# Nanobody mutations against a Bdellovibrionales ATP-dependent zinc protease

The target was an ATP-dependent zinc protease from a Bdellovibrionales bacterium.

Target sequence: MKKKPEKGILGWREIIAIPTLGIKQINVKVDTGAQTSALHVTNLKVKKRGRTKFAYFRVHPKQKSSLPIIETKAKIKDFRRIRSSNGIVSERPVIDVDIVIGQNKFQIELNLVNRDLMGYRMLLGRSAMKGRYLVDSGKSYQQSKHRKKRKKHI

Starting nanobody, numbered sequentially along the chain: QVQLVESGGGLVQPGGSLRLSCAASGSTVSDFPMGWYRQAPGKQRELVAHIALDGETRYADSVKGRFTISRDNAKNTVYLQMNSLKPEDTAVYYCNEALFIRVGSSLVGLPAYGSWGQGTQVTVSS

This is the structural model for those sequences.
């Protein structure tokens, strides 16, 4: 019987990339209370091109800085009613994105929300972790230790 | 099919002015963030001016204060007014849908989607 690969370990927070959106680094809080991952966006506009809807939005990946600002777009997969951890339900656009956690690249669904996520720009939900990761609630950056170092550019 | 046709380039003396036009067909310029890019020989294409869906504008440091991007929805056209032209502004100028990353004072264009037009040549020479 072949041994299955062991699941990776996430800390309760990580730093990831979202290449589909042009995001090289973003802090994520792991949220096992949420089914679907969420991204805090600003300036959200929905535009139609033929039968396809696109979301145009901005992301501010750094939580305590006005820079960088990333203006980007994504095809809207659908709109879903999504309950936050505090019980509030809202209808949100949902997109597919590739994410990079450590050395792993895979696709997830990501809902777009125009409200702060308690100081985080992104929450990583259960669907992104199922079959891939266990969560160590007592540790940080288990998949992103090297990404903690920020390069200074002047 | 969206088609963008650049015009208004030419030969001009340093300190002169030109107004570039980008006429669109097959789409409405107010439905997309738009930008002007330029490419000098041997250099990569760079975003120099950007206009957002809400009309907010942004410029590369090298052209700030001298160039103005605008759009005229009635004519479905995007413009670049270029004043106080310098020899280093010599390039082929292109318009396209434009997304951006702003890092400090720098404006970096993300890859444009779709195809590029032929552009319009601007030459600043004494």

All structures and effects on binding were computed, not measured, and may be mistaken.

## Contacts from CDR2 and CDR3

The first mutant, L99I+R102Y, came out far behind the starting design in the prediction. In the binder's CDR3, Leu99 had rested against target Tyr56, Glu71 and Thr72, while Arg102 had touched target Leu67 and shared a backbone hydrogen bond with Ile69. The mutant could not be placed reliably, and neither mutation could be blamed alone. The starting design remained the incumbent, the best design so far.

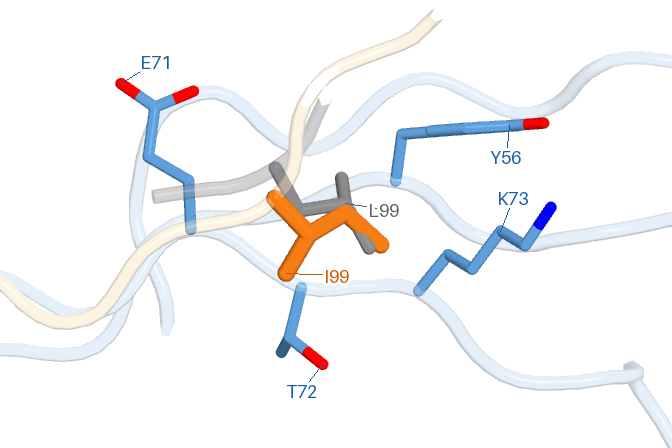
L99I is shown with target Tyr56, Glu71, Thr72 and Lys73, with the old side chain gray, the new one orange and the target residues blue. In every panel, a dashed line is a polar contact in that particular model; the text follows the consensus of the predictions, so the two can differ.

L53Y+G104S was predicted to be very harmful. Binder Leu53, in CDR2, had lain against target Lys45, Lys47 and Tyr56, whereas Gly104, in CDR3, had only grazed target Leu67. Tyrosine added bulk and a hydroxyl, and serine reduced backbone freedom, but no dependable complex emerged to show which mattered.

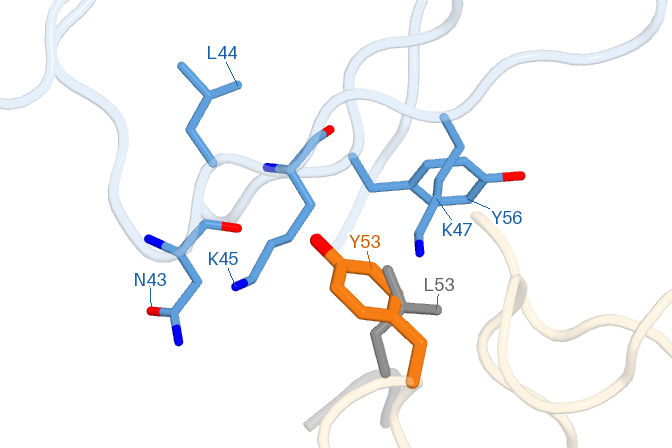
L53Y is overlaid on the incumbent's pose near target Lys45, Lys47 and Tyr56.

H50Y+L53Y also fell far behind in the prediction. Besides altering the contact with target Lys45, Lys47 and Tyr56, it replaced binder His50, which had hydrogen-bonded to target Glu71. Two larger side chains may have crowded CDR2, although the mutant's placement was too uncertain to confirm this.

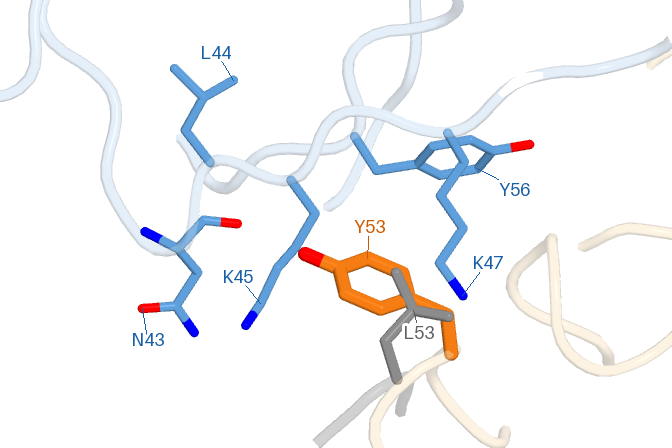
L53Y appears with target Asn43, Leu44, Lys45, Lys47 and Tyr56.

## The surface around target Tyr56 and Glu71

The prediction put P33I+E97I far behind the incumbent. Binder Pro33, in CDR1, had leaned on target Tyr56, and Glu97, in CDR3, had hydrogen-bonded to that tyrosine while forming salt bridges with target Arg49 and Lys73. Isoleucine could supply none of these polar bonds. That loss may explain why no clear binding mode was found, but the proline replacement could also have contributed.

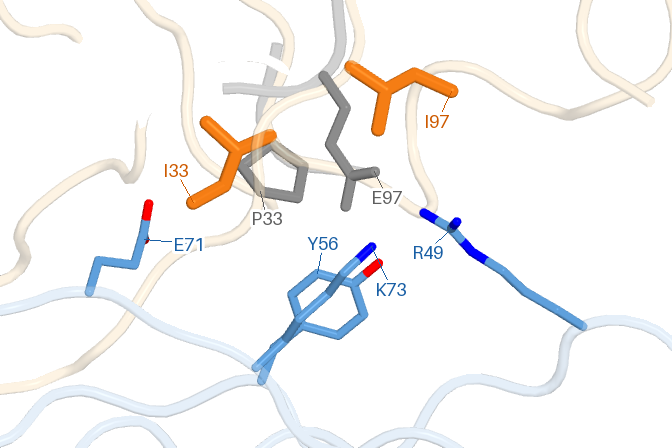
E97I and P33I are superimposed on the incumbent's pose beside target Arg49, Tyr56, Glu71 and Lys73.

L53I+F100W was predicted to be strongly harmful. Binder Phe100 had lain across target Ile69 and Glu71, its backbone hydrogen-bonded to that of Glu71. Both mutations kept a hydrophobic character but changed shape, enlarging the CDR3 ring and moving the branch at position 53 nearer the backbone. Without a reliable complex, poor fit remained only a possible cause.

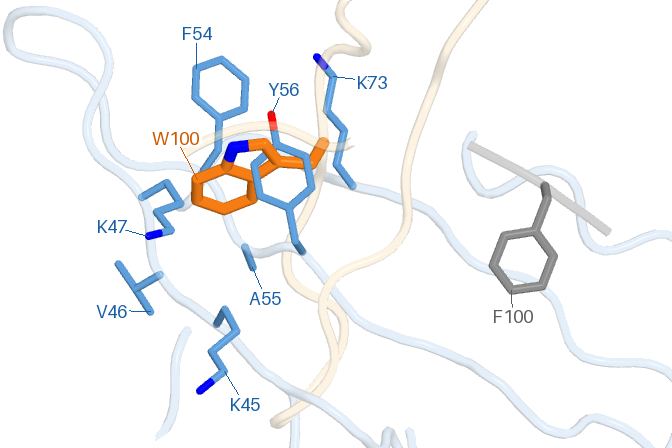
F100W is laid onto the incumbent's pose, with target Lys45, Lys47, Phe54 and Tyr56 among the residues drawn.

L99E+Y113F trailed by a wide margin in the prediction. Binder Leu99 had covered target Tyr56, Glu71 and Thr72, and binder Tyr113 had rested on target Lys73. The mutant found no settled position. A new carboxylate near target Glu71 was plausibly repulsive, though its effect was not separated from the loss of the tyrosine hydroxyl.

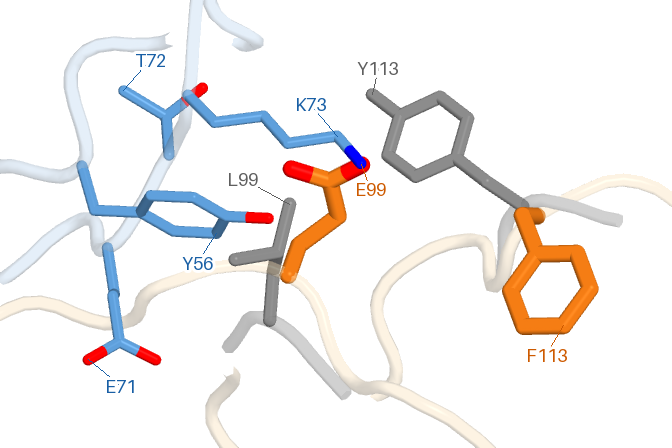
L99E and Y113F are overlaid on the incumbent's pose with target Tyr56, Glu71, Thr72 and Lys73.

For L53F+L110N, the predicted effect was again very harmful. One mutation presented a ring to target Lys45, Lys47 and Tyr56, and the other put an amide in place of CDR3 Leu110, which had only brushed target Glu71. The mutant's contacts could not be established, leaving the size of the setback unexplained.

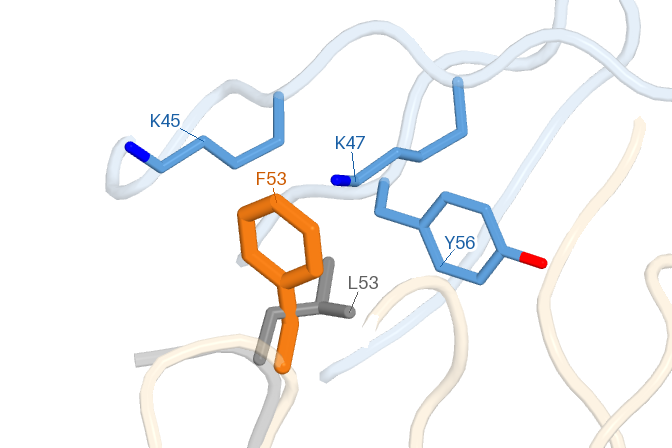
L53F is superimposed on the incumbent's pose next to target Lys45, Lys47 and Tyr56.

## The CDR3 strand and binder position 53

R102Y+G104Y came out behind in the prediction. Binder Tyr102 retained arginine's contact with target Leu67 and its backbone bond to Ile69. Binder Tyr104 skimmed target Lys62 and Leu67, where glycine had skimmed only Leu67. The two large rings thus added little to the interface, but the contacts did not reveal why the design lost ground.

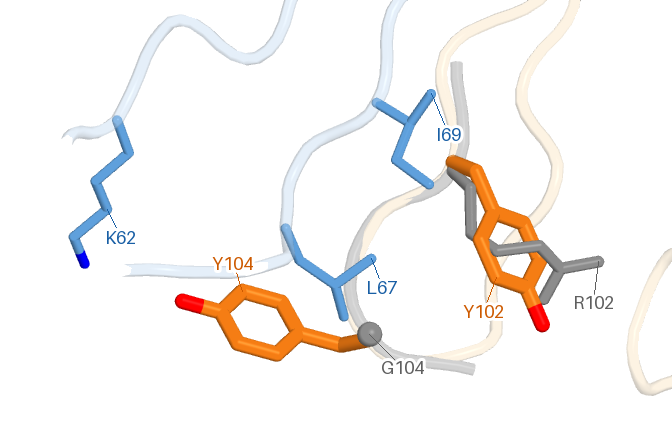
R102Y and G104Y are shown with target Lys62, Leu67 and Ile69.

F100L+I101V was predicted to do considerable harm. Binder Phe100 and Ile101 had run along a target strand, the first meeting Ile69 and Glu71 and the second meeting Ile70. Shrinking both side chains may have removed too much nonpolar surface around the paired backbones, although no trustworthy placement was available to check this.

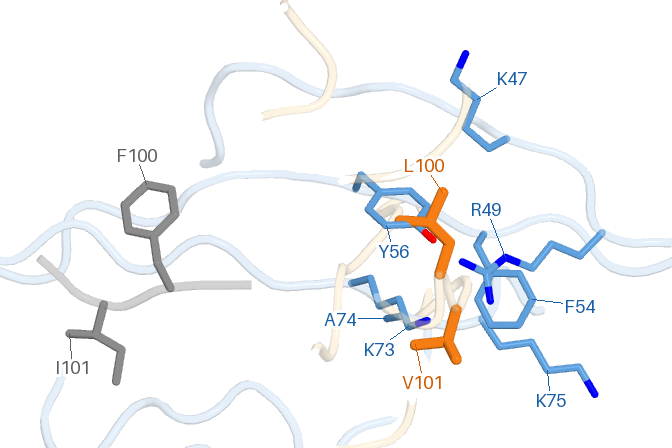
F100L and I101V are laid onto the incumbent's pose, with target Arg49, Phe54, Tyr56 and Lys73 among the residues drawn.

The single mutant L53F finished behind the incumbent in the prediction. Binder Phe53 met target Lys45, Lys47 and Tyr56, just as leucine had. The ring therefore gained no new partner, and the unchanged contacts did not account for the decline.

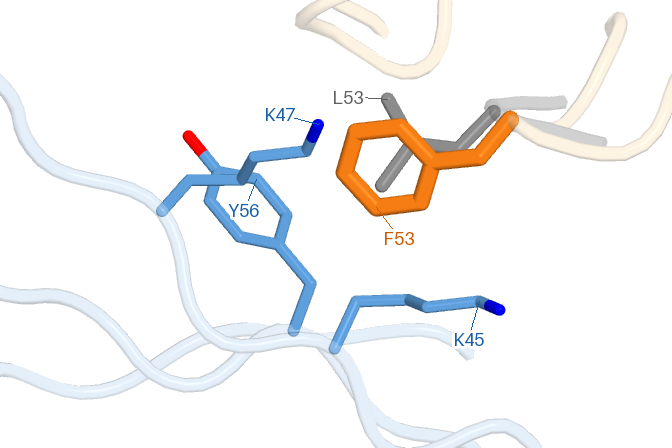
L53F is shown against target Lys45, Lys47 and Tyr56.

A large predicted setback followed F32L+F100R. Binder Phe32, in CDR1, had pressed against target Arg49 and Tyr56, and binder Phe100 against target Ile69 and Glu71. The mutant lacked a well-defined binding mode. Removing two rings, or adding positive charge near a surface rich in lysine and arginine, could have been responsible.

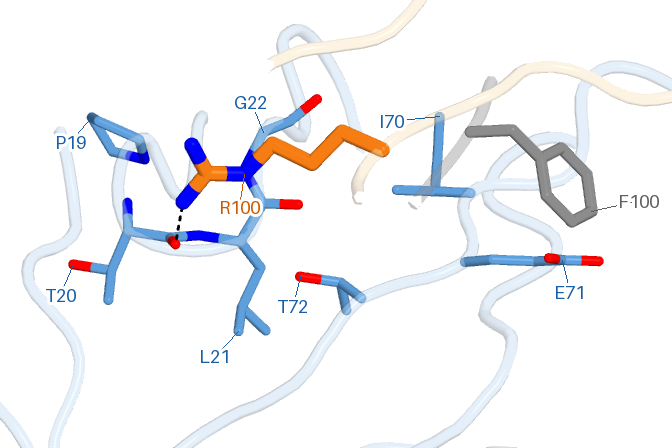
F100R appears with target residues including Leu21, Ile70, Glu71 and Thr72.

R102L came out ahead in the prediction and became the incumbent. Binder Leu102 kept the contact with target Leu67 and the backbone bond to Ile69, and it now also nestled against Ile69. Nearby, binder Phe100 gained a contact with target Arg58. A compact aliphatic side chain probably matched the Leu67 and Ile69 patch better than a long, charged one. The tyrosine tried earlier had not made this extra Ile69 contact.

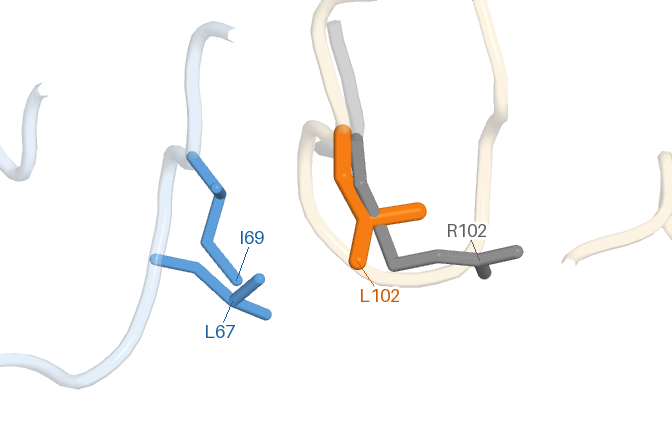
R102L is shown beside target Leu67 and Ile69.

Added to that design, T28N+L53F was predicted to be helpful, and both mutations were carried forward. Binder position 28, in CDR1, made no lasting target contact before or after, and Phe53 kept leucine's partners, target Lys45, Lys47 and Tyr56. Elsewhere, binder Asp31 gained a backbone hydrogen bond to target Arg49, while binder Glu97 lost its salt bridge to the same arginine.

Since L53F alone had been unfavorable in the starting design, the gain may have depended on Asn28, on the Leu102 background, or on the combination. The contacts did not distinguish these possibilities.

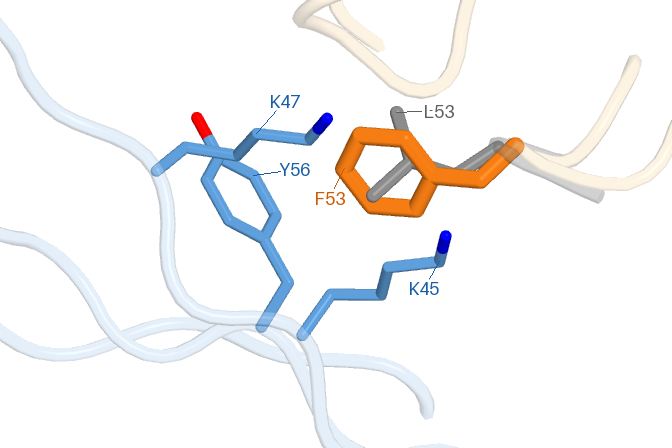
L53F is drawn with target Lys45, Lys47 and Tyr56.

A52T+F53S landed far behind the new incumbent in the prediction. Binder Ala52 had made only glancing contact with target Arg58 and Glu71, while binder Phe53 had covered target Lys45, Lys47 and Tyr56. The mutant could not be positioned with confidence. Serine was perhaps too small and polar to cover the lysine stems and tyrosine ring, or threonine may have crowded its neighbors.

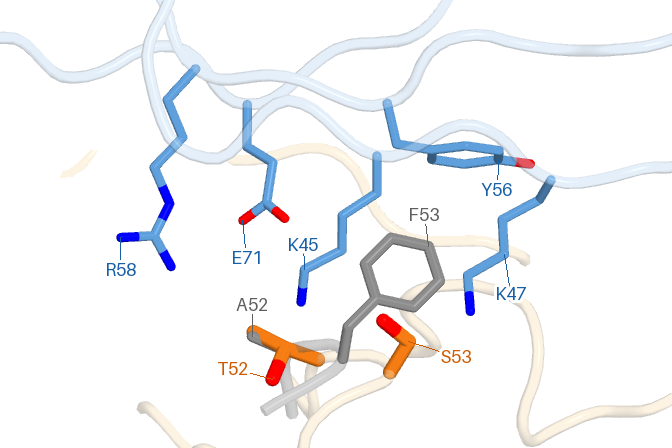
F53S and A52T are shown with target Lys45, Lys47, Tyr56, Arg58 and Glu71.

## CDR3 near target Thr72 and Lys73

L110Q+Y113T was predicted to be helpful and replaced the incumbent. In the preceding design, binder Leu110 had rested on target Thr72, and binder Tyr113 had no longer held a consistent contact. The new Gln110 hydrogen-bonded to the backbone of target Leu21 and Glu71, and Thr113 hydrogen-bonded to target Lys73. Polar side chains apparently suited the available backbone groups and lysine here, though neither mutation was tested alone.

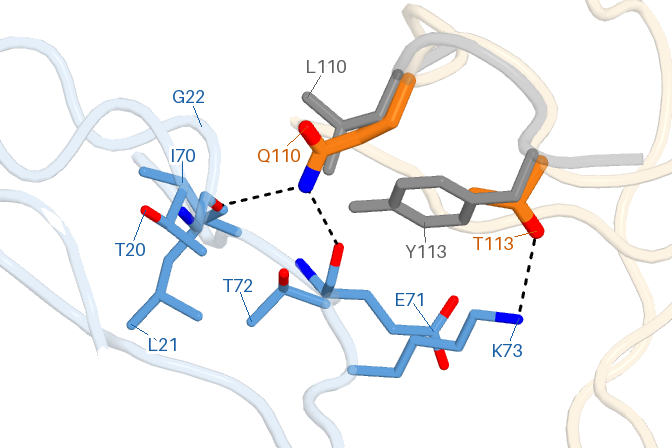
L110Q and Y113T appear with target residues including Leu21, Glu71, Thr72 and Lys73.

L99I, made alone on that design, came out far behind in the prediction. Binder Leu99 had reached target Tyr56, Glu71, Thr72 and Lys73, but isoleucine retained only Glu71 and Thr72. The hydrogen bonds from binder Asp31 to target Arg49 and from binder Thr113 to target Lys73 also disappeared, as did the contact of binder Phe100 with target Ile69. Because the two side chains were isomers, shape was the likely cause: branching next to the backbone may have shifted how the whole binder sat.

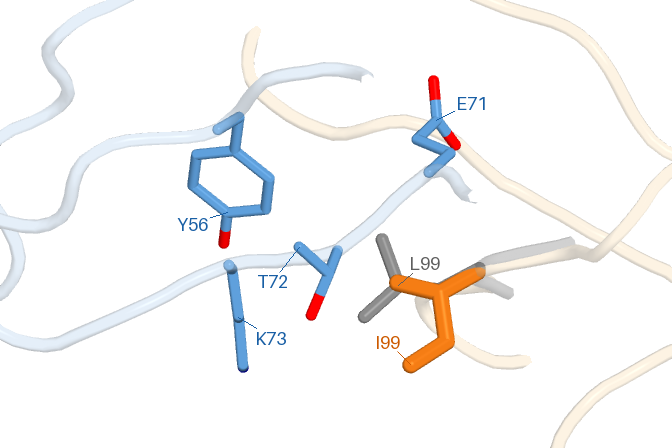
L99I is drawn with target Tyr56, Glu71, Thr72 and Lys73.

## The interface as a whole

The best design carried T28N+L53F+R102L+L110Q+Y113T. It came out far ahead of the starting nanobody in the prediction, and its interface was modelled with confidence.

Final sequence: QVQLVESGGGLVQPGGSLRLSCAASGSNVSDFPMGWYRQAPGKQRELVAHIAFDGETRYADSVKGRFTISRDNAKNTVYLQMNSLKPEDTAVYYCNEALFILVGSSLVGQPATGSWGQGTQVTVSS

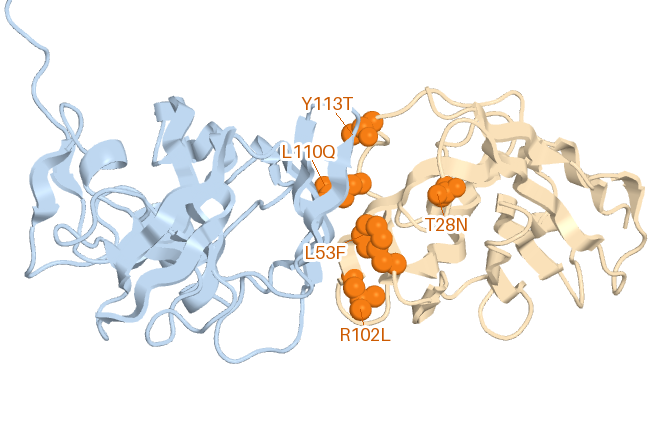
The final complex is shown with the target pale blue, the binder pale orange and the side chains that differ from the start as orange spheres.

The predictions favored a hydrophobic CDR3 segment paired, backbone to backbone, with target Ile69 and Glu71. The clearest preferences were for leucine at binder position 99, spanning target Tyr56 and Glu71 through Lys73, and leucine at 102, against target Leu67 and Ile69. Between them, the best design kept aromatic Phe100 and aliphatic Ile101. Farther along the loop, the hydrogen-bonding Gln110 and Thr113 were favored as a pair.

Around this core, the favored binder met positive charges with acids: its Asp31, Glu56 and Glu97 formed salt bridges with target Lys47, Arg58 and Lys73, respectively. Binder His50 hydrogen-bonded to target Glu71, while binder Phe32 and Pro33 lay against target Arg49 and Tyr56. None of these was varied alone. Binder position 53 accommodated leucine or phenylalanine, with the ring succeeding only alongside Asn28 and Leu102.

The predictions argued most directly against isoleucine at binder position 99. Less certainly, because the evidence came from paired mutations, they disfavored charge at 99 or 100, resizing Phe100, removing the Glu97 carboxylate, and placing serine, tyrosine or isoleucine at 53.